# Redesigning the face of a minibinder against a DUF1871 family protein

The target was a DUF1871 family protein from Peribacillus.

Target sequence: MAEDLYSQVQKLLENWDPFEVGADGYETEIAECMQAIYEVDSVEELSAKIINIYEFSFGEVIKIEDAKKIAAEILLLKEQSSCS

Starting binder sequence: SAARRRRLLQYKLANEVYRQNLDRIERAARRAGIEDARSFFLRIANERGRREADKESRPLREANPDGPLSEAERRIYARIVLQIVLDAIEALQ

In silico complex, binder last:
């Protein structure tokens, strides 16, 4: 059985580590991102949610271009999981 | 840097402490006339709470100066930050 979407996105976001706090520093943010990917379908919308989620937790603003890049990678994983 | 990483993790932990104690903090803030309880909590946590928690956790920090916050350090921070903020709110009454 293929690795589920949550595990794939979790690994992606842990490796991303945008504030360099370490892979295990984002448990809450990853859970919130998993909810967000089922609420929206565009890079624009998902990147905005990612920025808000991380800013709420860390008080730091992720650059829009970085958020769009990671949002696009997440949406690709979501699309691939629905094709199996 | 290790210091910046520690500050970001402490900020996140302050948010977790706030959420875990939301009802208590917001009731106290309302009694004291504080309109934005979360902003007040985070400000005091990052000014006084961090300093006091760092003092109490110094032996743990010296034993692991480059690592992330240990569980013991997190527990010290959470206890001290909550108490200091609640005391600060009470002092405004």
């Amino acid at each position: 059985m293929a690795e589920d979407l949550y595990s794939q996105v979790q690994k992606l976001l842990e490796n991303w580590d945008p504030f360099e706090v370490g892979a295990d520093g984002y448990e809450t943010e990853i859970a919130e991102c998993m909810q967000a990917i089922y609420e929206v379908d565009s890079v624009e919308e998902l990147s905005a949610k990612i920025i808000n989620i991380y800013e709420f937790s860390f008080g730091e603003v992720i650059k829009i271009e970085d958020a769009k890049k990671i949002a696009a990678e997440i949406l690709l994983l979501k699309e691939q999981s629905s094709c199996s | 840097s290790a210091a910046r990483r520690r500050r970001l993790l402490q900020y996140k932990l302050a948010n977790e402490v706030y959420r875990q104690n939301l009802d208590r903090i917001e009731r106290a803030a309302r009694r004291a006339g504080i309109e934005d309880a979360r902003s007040f909590f985070l400000r005091i946590a990052n000014e006084r709470g961090r300093r006091e928690a760092d003092k109490e956790s110094r032996p743990l920090r010296e034993a692991n100066p480059d690592g992330p916050l240990s569980e013991a350090e997190r527990r010290i921070y959470a206890r001290i930050v909550l108490q200091i903020v609640l005391d600060a709110i009470e002092a405004l009454q």

Every structure and every effect on binding described here was computed, judged from how a structure prediction model scored the interface, and none of it was measured.

## R to N at position 5, with Y to R at position 11

The first round took the starting binder as the parent sequence and changed two residues on its helix 1. The pair was predicted to destabilize the complex severely, so the parent sequence stayed as it was. In the parent, the binder's R5 packed against V21, a loop residue of the target, while the binder's Y11 lay against the target's S57, F58 and G59. Neither new side chain was placed with any confidence, so there were no new contacts to read. One plausible inference is that short, polar N5 offered V21 less to pack against than arginine's long chain. The round couldn't say which mutation did the harm.

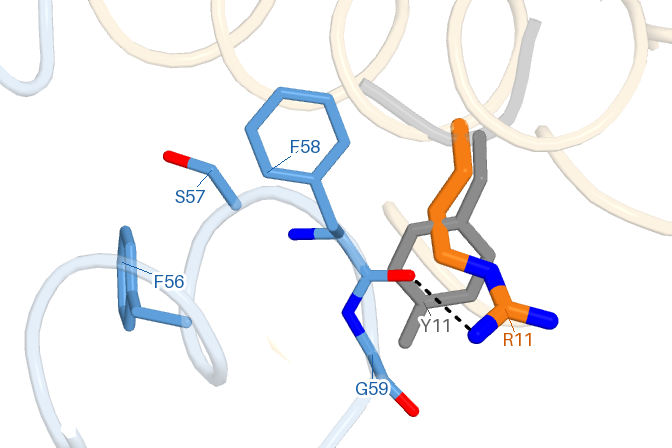
With the old side chain in gray, the new one in orange and the target in blue, this close-up shows Y to R at position 11 near F56, S57, F58 and G59. Here and below, any dashes link polar atoms that lie close in one sampled model; the text counts only contacts that most of the models share.

## L to M at position 9, with Y to R at position 11

Arginine returned at position 11, this time beside a mutation at position 9, also on helix 1. The double mutant ranked worse, and the parent sequence was kept. The binder's L9 had packed on the target's V21, a contact between two greasy side chains. Methionine is greasy too, so polarity was not the obvious problem there. Replacing Y11 removed an aromatic ring from beside F58, which may have cost something, but the model was unsure where either new side chain sat, and the two effects couldn't be separated.

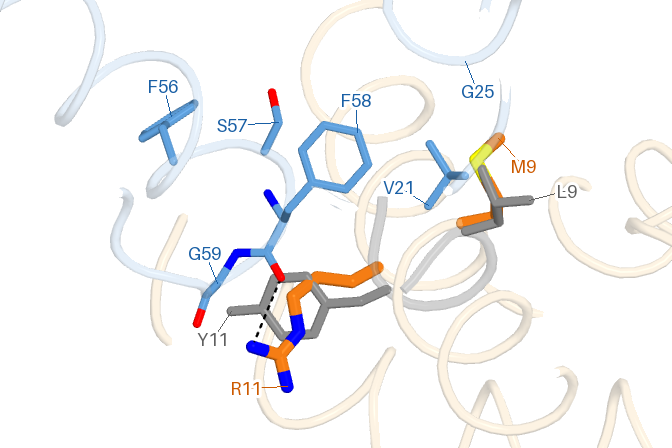
Close-up of Y to R at position 11 and L to M at position 9, with the target's V21, G25, F56, S57, F58 and G59.

## L to I at position 9, with Y to F at position 11

These were gentler substitutions at the same two positions, and the modelled interaction came out essentially unchanged. The parent sequence stayed in place. The contacts told the same story: I9 still packed on the target's V21, and F11 still lay against S57, F58 and G59. Phenylalanine is tyrosine without the hydroxyl, and that hydroxyl had no recorded hydrogen bond to lose. The likely reading is that shape and greasiness were preserved at both positions, although two small opposing effects could also have cancelled.

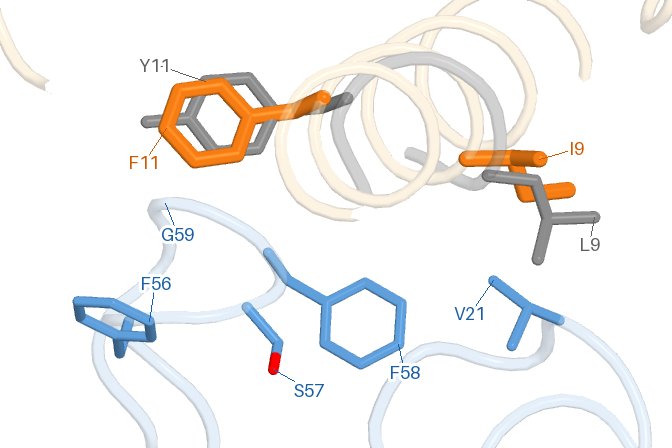
Close-up of Y to F at position 11 and L to I at position 9, with the target's V21, F56, S57, F58 and G59.

## R to K at position 4, with Y to M at position 11

Next came a like-for-like charge swap near the start of helix 1, joined to another replacement of Y11. This version was expected to be a weaker binder, and the parent sequence was retained. The binder's R4 had made only fleeting contact with the target's F19 and E60, and K4 kept its positive charge. Methionine is greasy but not aromatic, so the loss of the ring beside F58 is a reasonable suspect. It remains only a suspect, because both new side chains were poorly resolved in the model.

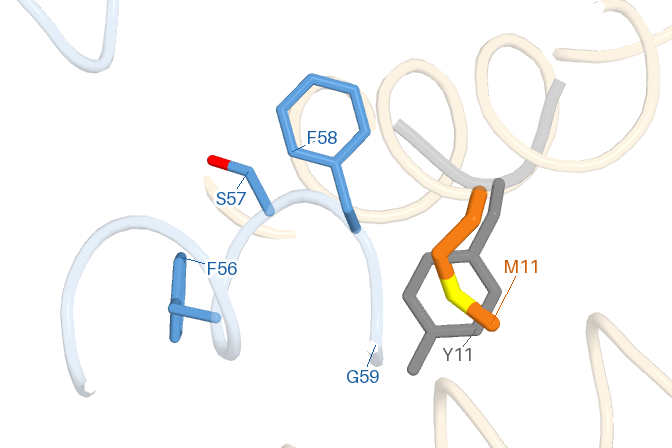
Close-up of Y to M at position 11, with the target's F56, S57, F58 and G59.

## L to W at position 42

This round moved to helix 2 and made a single mutation. It ranked worse, so leucine stayed in the parent sequence. The binder's L42 had no lasting contact with the target at this stage, which meant there was little to lose directly. Tryptophan is much bulkier, and fitting it in may have disturbed its surroundings. The model gave no trustworthy position for W42, though, so the contacts left the result unexplained.

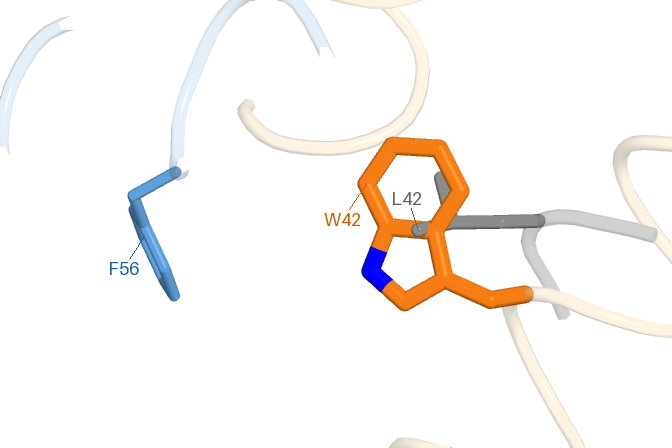
Close-up of L to W at position 42, with the target's F56.

## K to Q at position 12, with R to Q at position 19

Here two positively charged residues on helix 1 became neutral glutamines. The modelled interaction got much weaker, and the parent sequence was unchanged. The binder's K12 had been one of its busiest residues: it formed a salt bridge with the target's E29, hydrogen-bonded to the backbone of G25, and packed on E29 and F58. R19 had only brushed T28 and F56. Glutamine can hydrogen-bond but can't form a salt bridge, so losing positive charge next to an acidic stretch of the target probably hurt. How much each position contributed was left open.

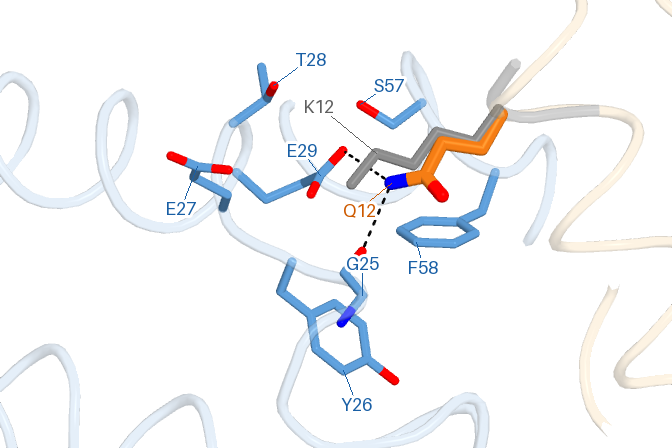
Close-up of K to Q at position 12, with the target's G25, Y26, E27, T28, E29, S57 and F58.

## R to D at position 5, with R to N at position 38

Two arginines were replaced together, one on each helix. The result ranked far worse, and both arginines remained in the parent sequence. The binder's R5 had packed on the target's V21, while R38, on helix 2, packed on F56 and hydrogen-bonded to its backbone. Aspartate and asparagine are both shorter than arginine and neither is positive, so lost reach and lost charge are both fair explanations. No reliable placement of the new residues was available to decide between them, or between the two positions.

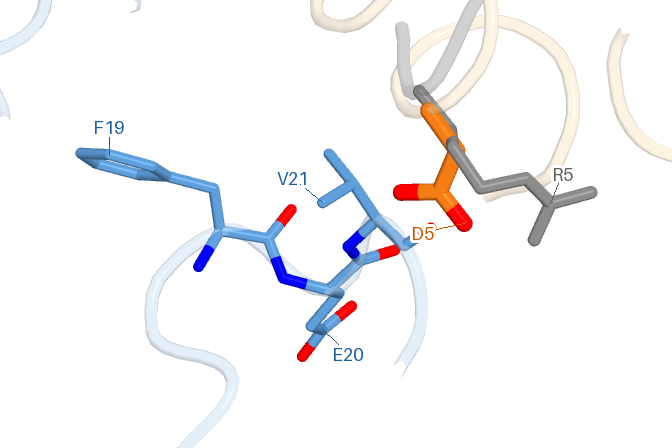
Close-up of R to D at position 5, with the variant laid onto the earlier design's pose, near the target's F19, E20 and V21.

## R to E at position 5, with Y to H at position 11

Position 5 received another acid, and Y11 became histidine. The pair was predicted to destabilize the complex, and the parent sequence carried on. Glutamate is longer than aspartate but still reverses arginine's charge, which may have been unwelcome on a target face carrying several acids. Histidine keeps a ring, though a smaller and more polar one than tyrosine's. Since neither new residue settled into a dependable position, the blame couldn't be divided.

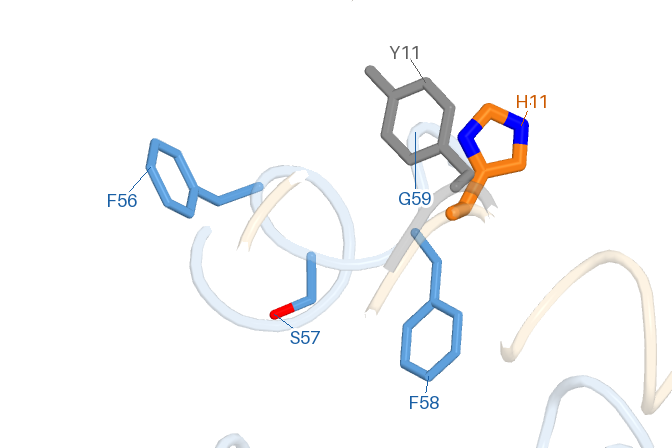
Close-up of Y to H at position 11, with the variant laid onto the earlier design's pose, near the target's F56, S57, F58 and G59.

## N to A at position 15, with Y to V at position 18

Both mutations in this round made helix 1 side chains smaller. The double mutant ranked better and became the new parent sequence. The binder's N15 had hydrogen-bonded to the backbone of the target's F56 and S57; A15 gave up those bonds and packed on the same two residues instead. Y18 had no lasting contact, and V18 only grazed F56. The larger change was nearby: the binder's R19 now formed a salt bridge with E32, packed on F56 and hydrogen-bonded to S57, while R38 lost its hydrogen bond to the backbone of F56. Smaller neighbors may have given R19 more room, but credit belongs to the pair.

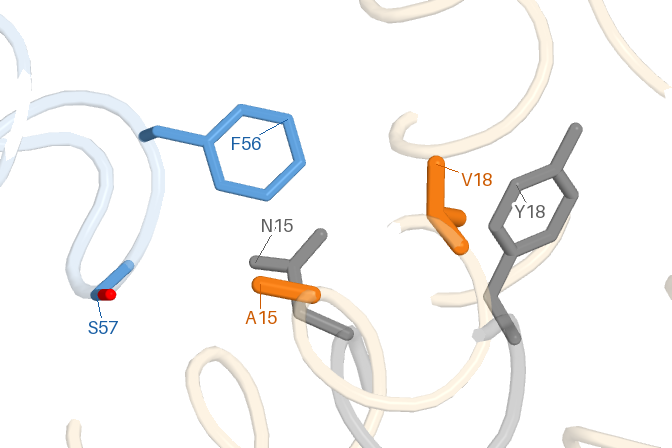
Close-up of N to A at position 15 and Y to V at position 18, with the target's F56 and S57.

## Y to R at position 11, with L to W at position 42

Two mutations seen earlier now appeared together, on the new parent sequence. This combination was predicted to stabilize the complex, and it was carried forward. The binder's Y11 had packed on S57, F58 and G59. R11 kept contact with F58, hydrogen-bonded to its backbone and formed a salt bridge with the target's E60. On helix 2, L42 had been packing on F56; W42 packed on both F56 and G59 and hydrogen-bonded to the backbone of F56. Opposite charges at position 11 and a larger aromatic surface at position 42 both offer sensible reasons. The binder's E16 also packed on T28, though it sat near the like-charged E29. Neither mutation was tested alone on this parent, so neither can claim the gain.

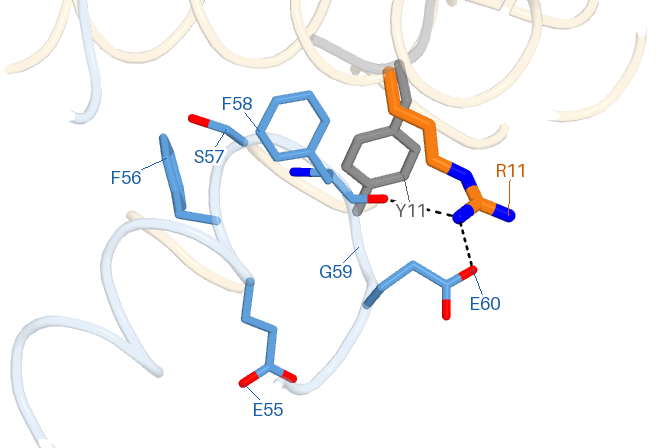
Close-up of Y to R at position 11, with the target's E55, F56, S57, F58, G59 and E60.

## R to Y at position 4, with L to M at position 8

Back on helix 1, this pair ranked worse and was dropped. What made the round instructive was how little the contacts showed. M8 still packed on the target's F19, V21, F58 and E60, just as L8 had, and Y4 gained packing on F19 where R4 had barely reached it. Tyrosine did remove a positive charge close to E60, but the listed contacts don't account for the weaker prediction.

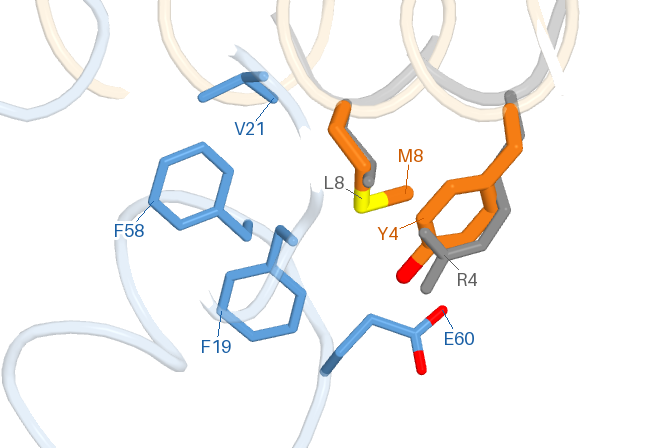
Close-up of L to M at position 8 and R to Y at position 4, with the target's F19, V21, F58 and E60.

## R to K at position 19

A single mutation now tested whether any positive charge would do at position 19. The variant was expected to be a much weaker binder, and arginine was kept. K19 retained the salt bridge with the target's E32, the hydrogen bond to S57 and the packing on E32 and F56. It lost the packing on T28. Arginine's charged group is broader than lysine's, which may matter in this crowded spot, but the short list of lost contacts looks too small to explain so large a drop.

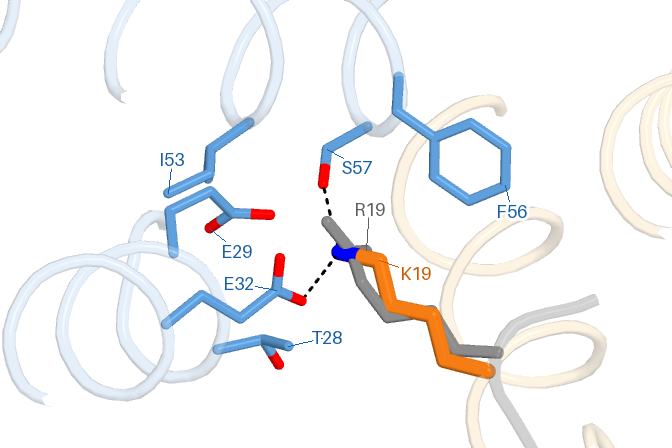
Close-up of R to K at position 19, with the target's T28, E29, E32, I53, F56 and S57.

## R to Y at position 38

This single mutation on helix 2 was predicted to destabilize the complex strongly, so R38 stayed. The binder's arginine had been packing on the target's F56. An aromatic ring might seem a natural partner for phenylalanine, yet tyrosine is neutral and shaped quite differently. Loss of the positive charge is one possible cause, but the model placed Y38 too uncertainly to confirm it.

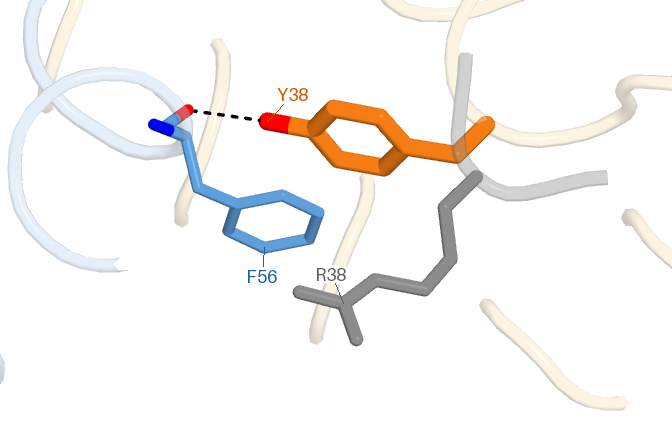
Close-up of R to Y at position 38, with the target's F56.

## N to Q at position 46

Another single mutation on helix 2 followed, this one adding a little length to a polar side chain. It ranked better and entered the parent sequence. Neither N46 nor Q46 had a lasting contact with the target, so any benefit had to be indirect. The one recorded gain was elsewhere, where the binder's R19 added a salt bridge with the target's E29. How position 46 could influence that is not something the contacts reveal.

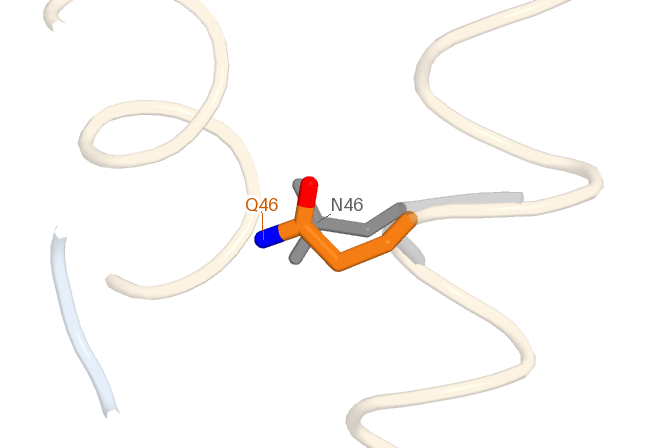
Close-up of N to Q at position 46, where no target residue is close enough to be drawn.

## R to E at position 4, with E to Y at position 16

This round reversed a charge at position 4 and removed one at position 16. The modelled interaction became far weaker, and the parent sequence held. By now the binder's R4 formed a salt bridge with the target's E60, so E4 would have put two negative charges in the same neighborhood. E16 had been hydrogen-bonding to T28 and packing on it, despite sitting near E29. Repulsion at position 4 is a reasonable inference, but neither new side chain was placed clearly, and the mutations weren't separated.

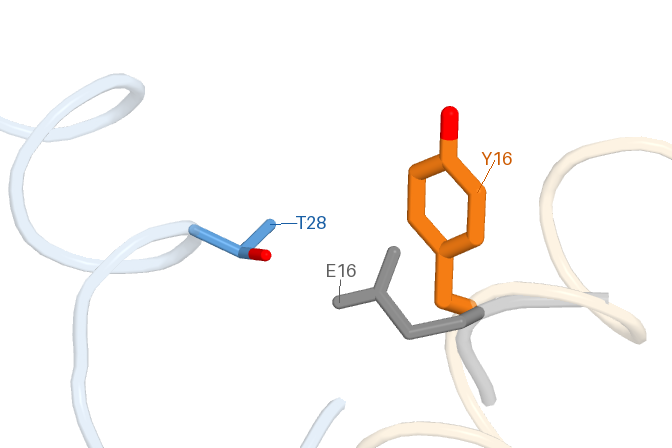
Close-up of E to Y at position 16, with the target's T28.

## R to V at position 4

With position 4 changed alone, the variant ranked about level with the parent sequence, which was kept. V4 made no lasting contact with the target, so the salt bridge between R4 and E60 was gone, and the binder's L8 also stopped packing on E60. That the prediction hardly moved suggests this salt bridge was worth little. R11 still offered a positive charge to the same glutamate, which may be why.

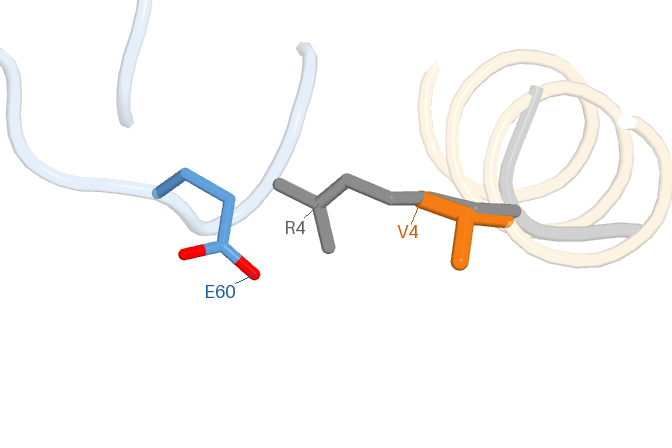
Close-up of R to V at position 4, with the target's E60.

## R to Y at position 5, with L to I at position 8

These neighboring contacts on helix 1 were changed together, and the pair ranked far worse. The parent sequence remained. The binder's R5 had packed on the target's V21, and L8 on V21, F58 and E60. Isoleucine is as greasy as leucine but branches differently, so its fit may have suffered; tyrosine replaced a flexible charged chain with a rigid ring. With both side chains poorly defined in the model, neither idea could be favored.

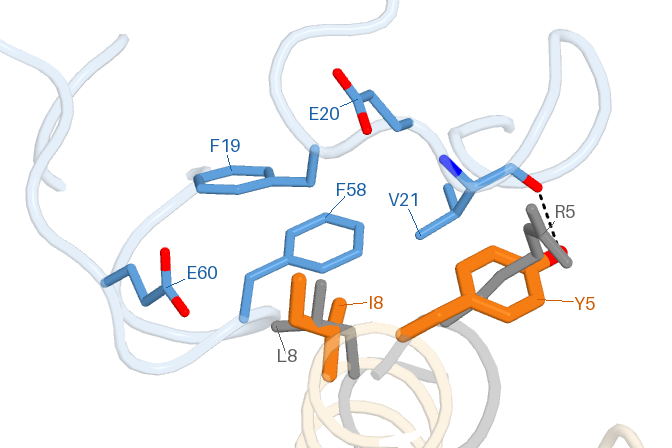
Close-up of L to I at position 8 and R to Y at position 5, with the target's F19, E20, V21, F58 and E60.

## R to F at position 5, with W to Q at position 42

One mutation fell on each helix, and the combination was predicted to destabilize the complex by a wide margin. It was not carried forward. F5 still packed on the target's V21, so that contact alone was not enough to preserve the interaction. Q42 kept the hydrogen bond to the backbone of F56 and some packing on F56, but lost G59, as might be expected when a large aromatic side chain becomes a small polar one. Elsewhere, the binder's L9 came away from V21, and K12 lost its salt bridge with E27 and its packing on E29. The damage was spread out, and its source was unclear.

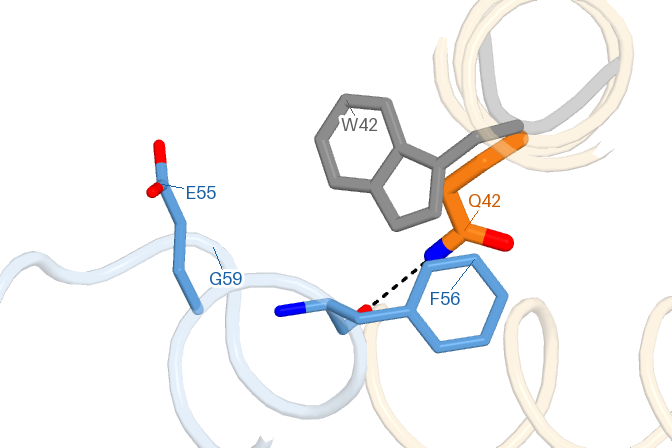
Close-up of W to Q at position 42, with the target's E55, F56 and G59.

## K to R at position 12, with R to Q at position 19

This pair kept the positive charge at position 12 and removed it at position 19. It ranked far worse, leaving the parent sequence unchanged. The binder's K12 had salt bridges with the target's E27 and E29, and R19 had them with E29 and E32, along with hydrogen bonds to S57 and the backbone of I53. Glutamine at position 19 could not replace those salt bridges, which is a likely part of the loss. Whether R12 was also at fault can't be told, since neither new side chain had a dependable position.

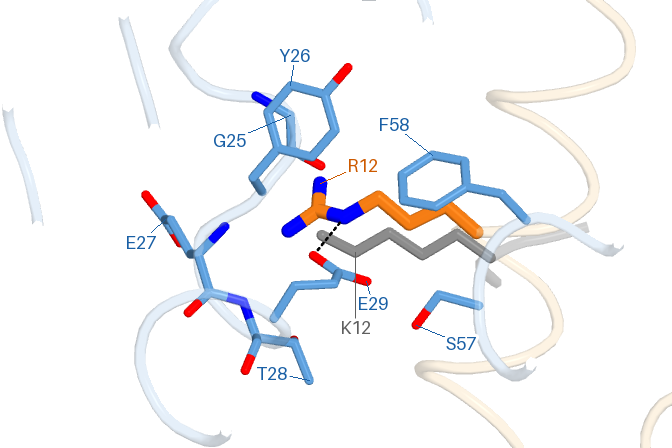
Close-up of K to R at position 12, with the target's G25, Y26, E27, T28, E29, S57 and F58.

## The best design

The overall best was the parent sequence that emerged from N to Q at position 46. It carried R11, A15, V18, W42 and Q46, and ranked far better than the starting binder.

Final binder sequence: SAARRRRLLQRKLAAEVVRQNLDRIERAARRAGIEDARSFFWRIAQERGRREADKESRPLREANPDGPLSEAERRIYARIVLQIVLDAIEALQ

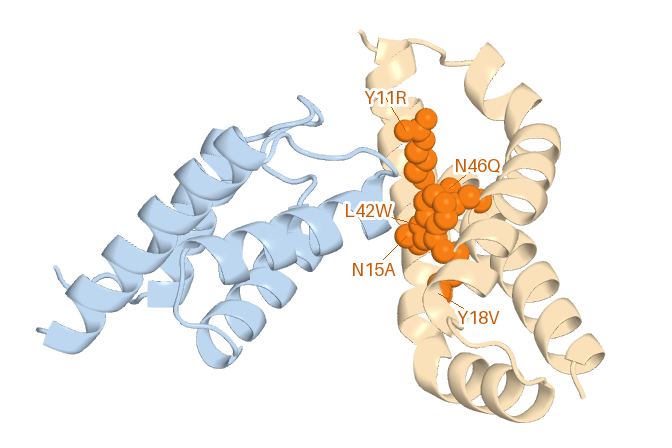
The whole final complex, with the target in pale blue, the binder in pale orange, and the side chains that differ from the start as orange spheres.

## What this target wants from a binder

The predictions favored a helix 1 that brings positive charge to the target's acids and small or greasy side chains to the surfaces between them. Position 19 gave the clearest lesson. Arginine there met E29 and E32, and even lysine, tested alone, was predicted to be much worse. Lysine at position 12 met E27 and E29, but it was only ever changed alongside R19, so its own importance is unproven.

Leucines at positions 8 and 9 supplied greasy contact with V21. Isoleucine at position 9 appeared tolerable when paired with F11, while changes at position 8 were never tested alone. Arginine at position 5 also packed on V21. Every replacement tried there ranked worse, always with a partner mutation, so keeping it is the cautious choice. Position 4 looked forgiving: valine cost almost nothing, though an acid facing E60 remains a poor bet.

Around F56, the predictions favored alanine at position 15 and valine at position 18 as a pair, and arginine at position 38, where tyrosine alone was strongly disfavored. R11 and W42 did well together once A15 and V18 were in place. Before that, W42 alone and R11 with other partners had ranked worse, so their value may depend on context. Glutamine at position 46 helped without touching the target. E16 held on to T28 while sitting near E29, and whether something better belongs there is still an open question.

What the predictions warn against most clearly is trading away the arginines at positions 19 and 38. Adding negative charge near the target's glutamates also looks unwise, though that was seen only in paired mutations.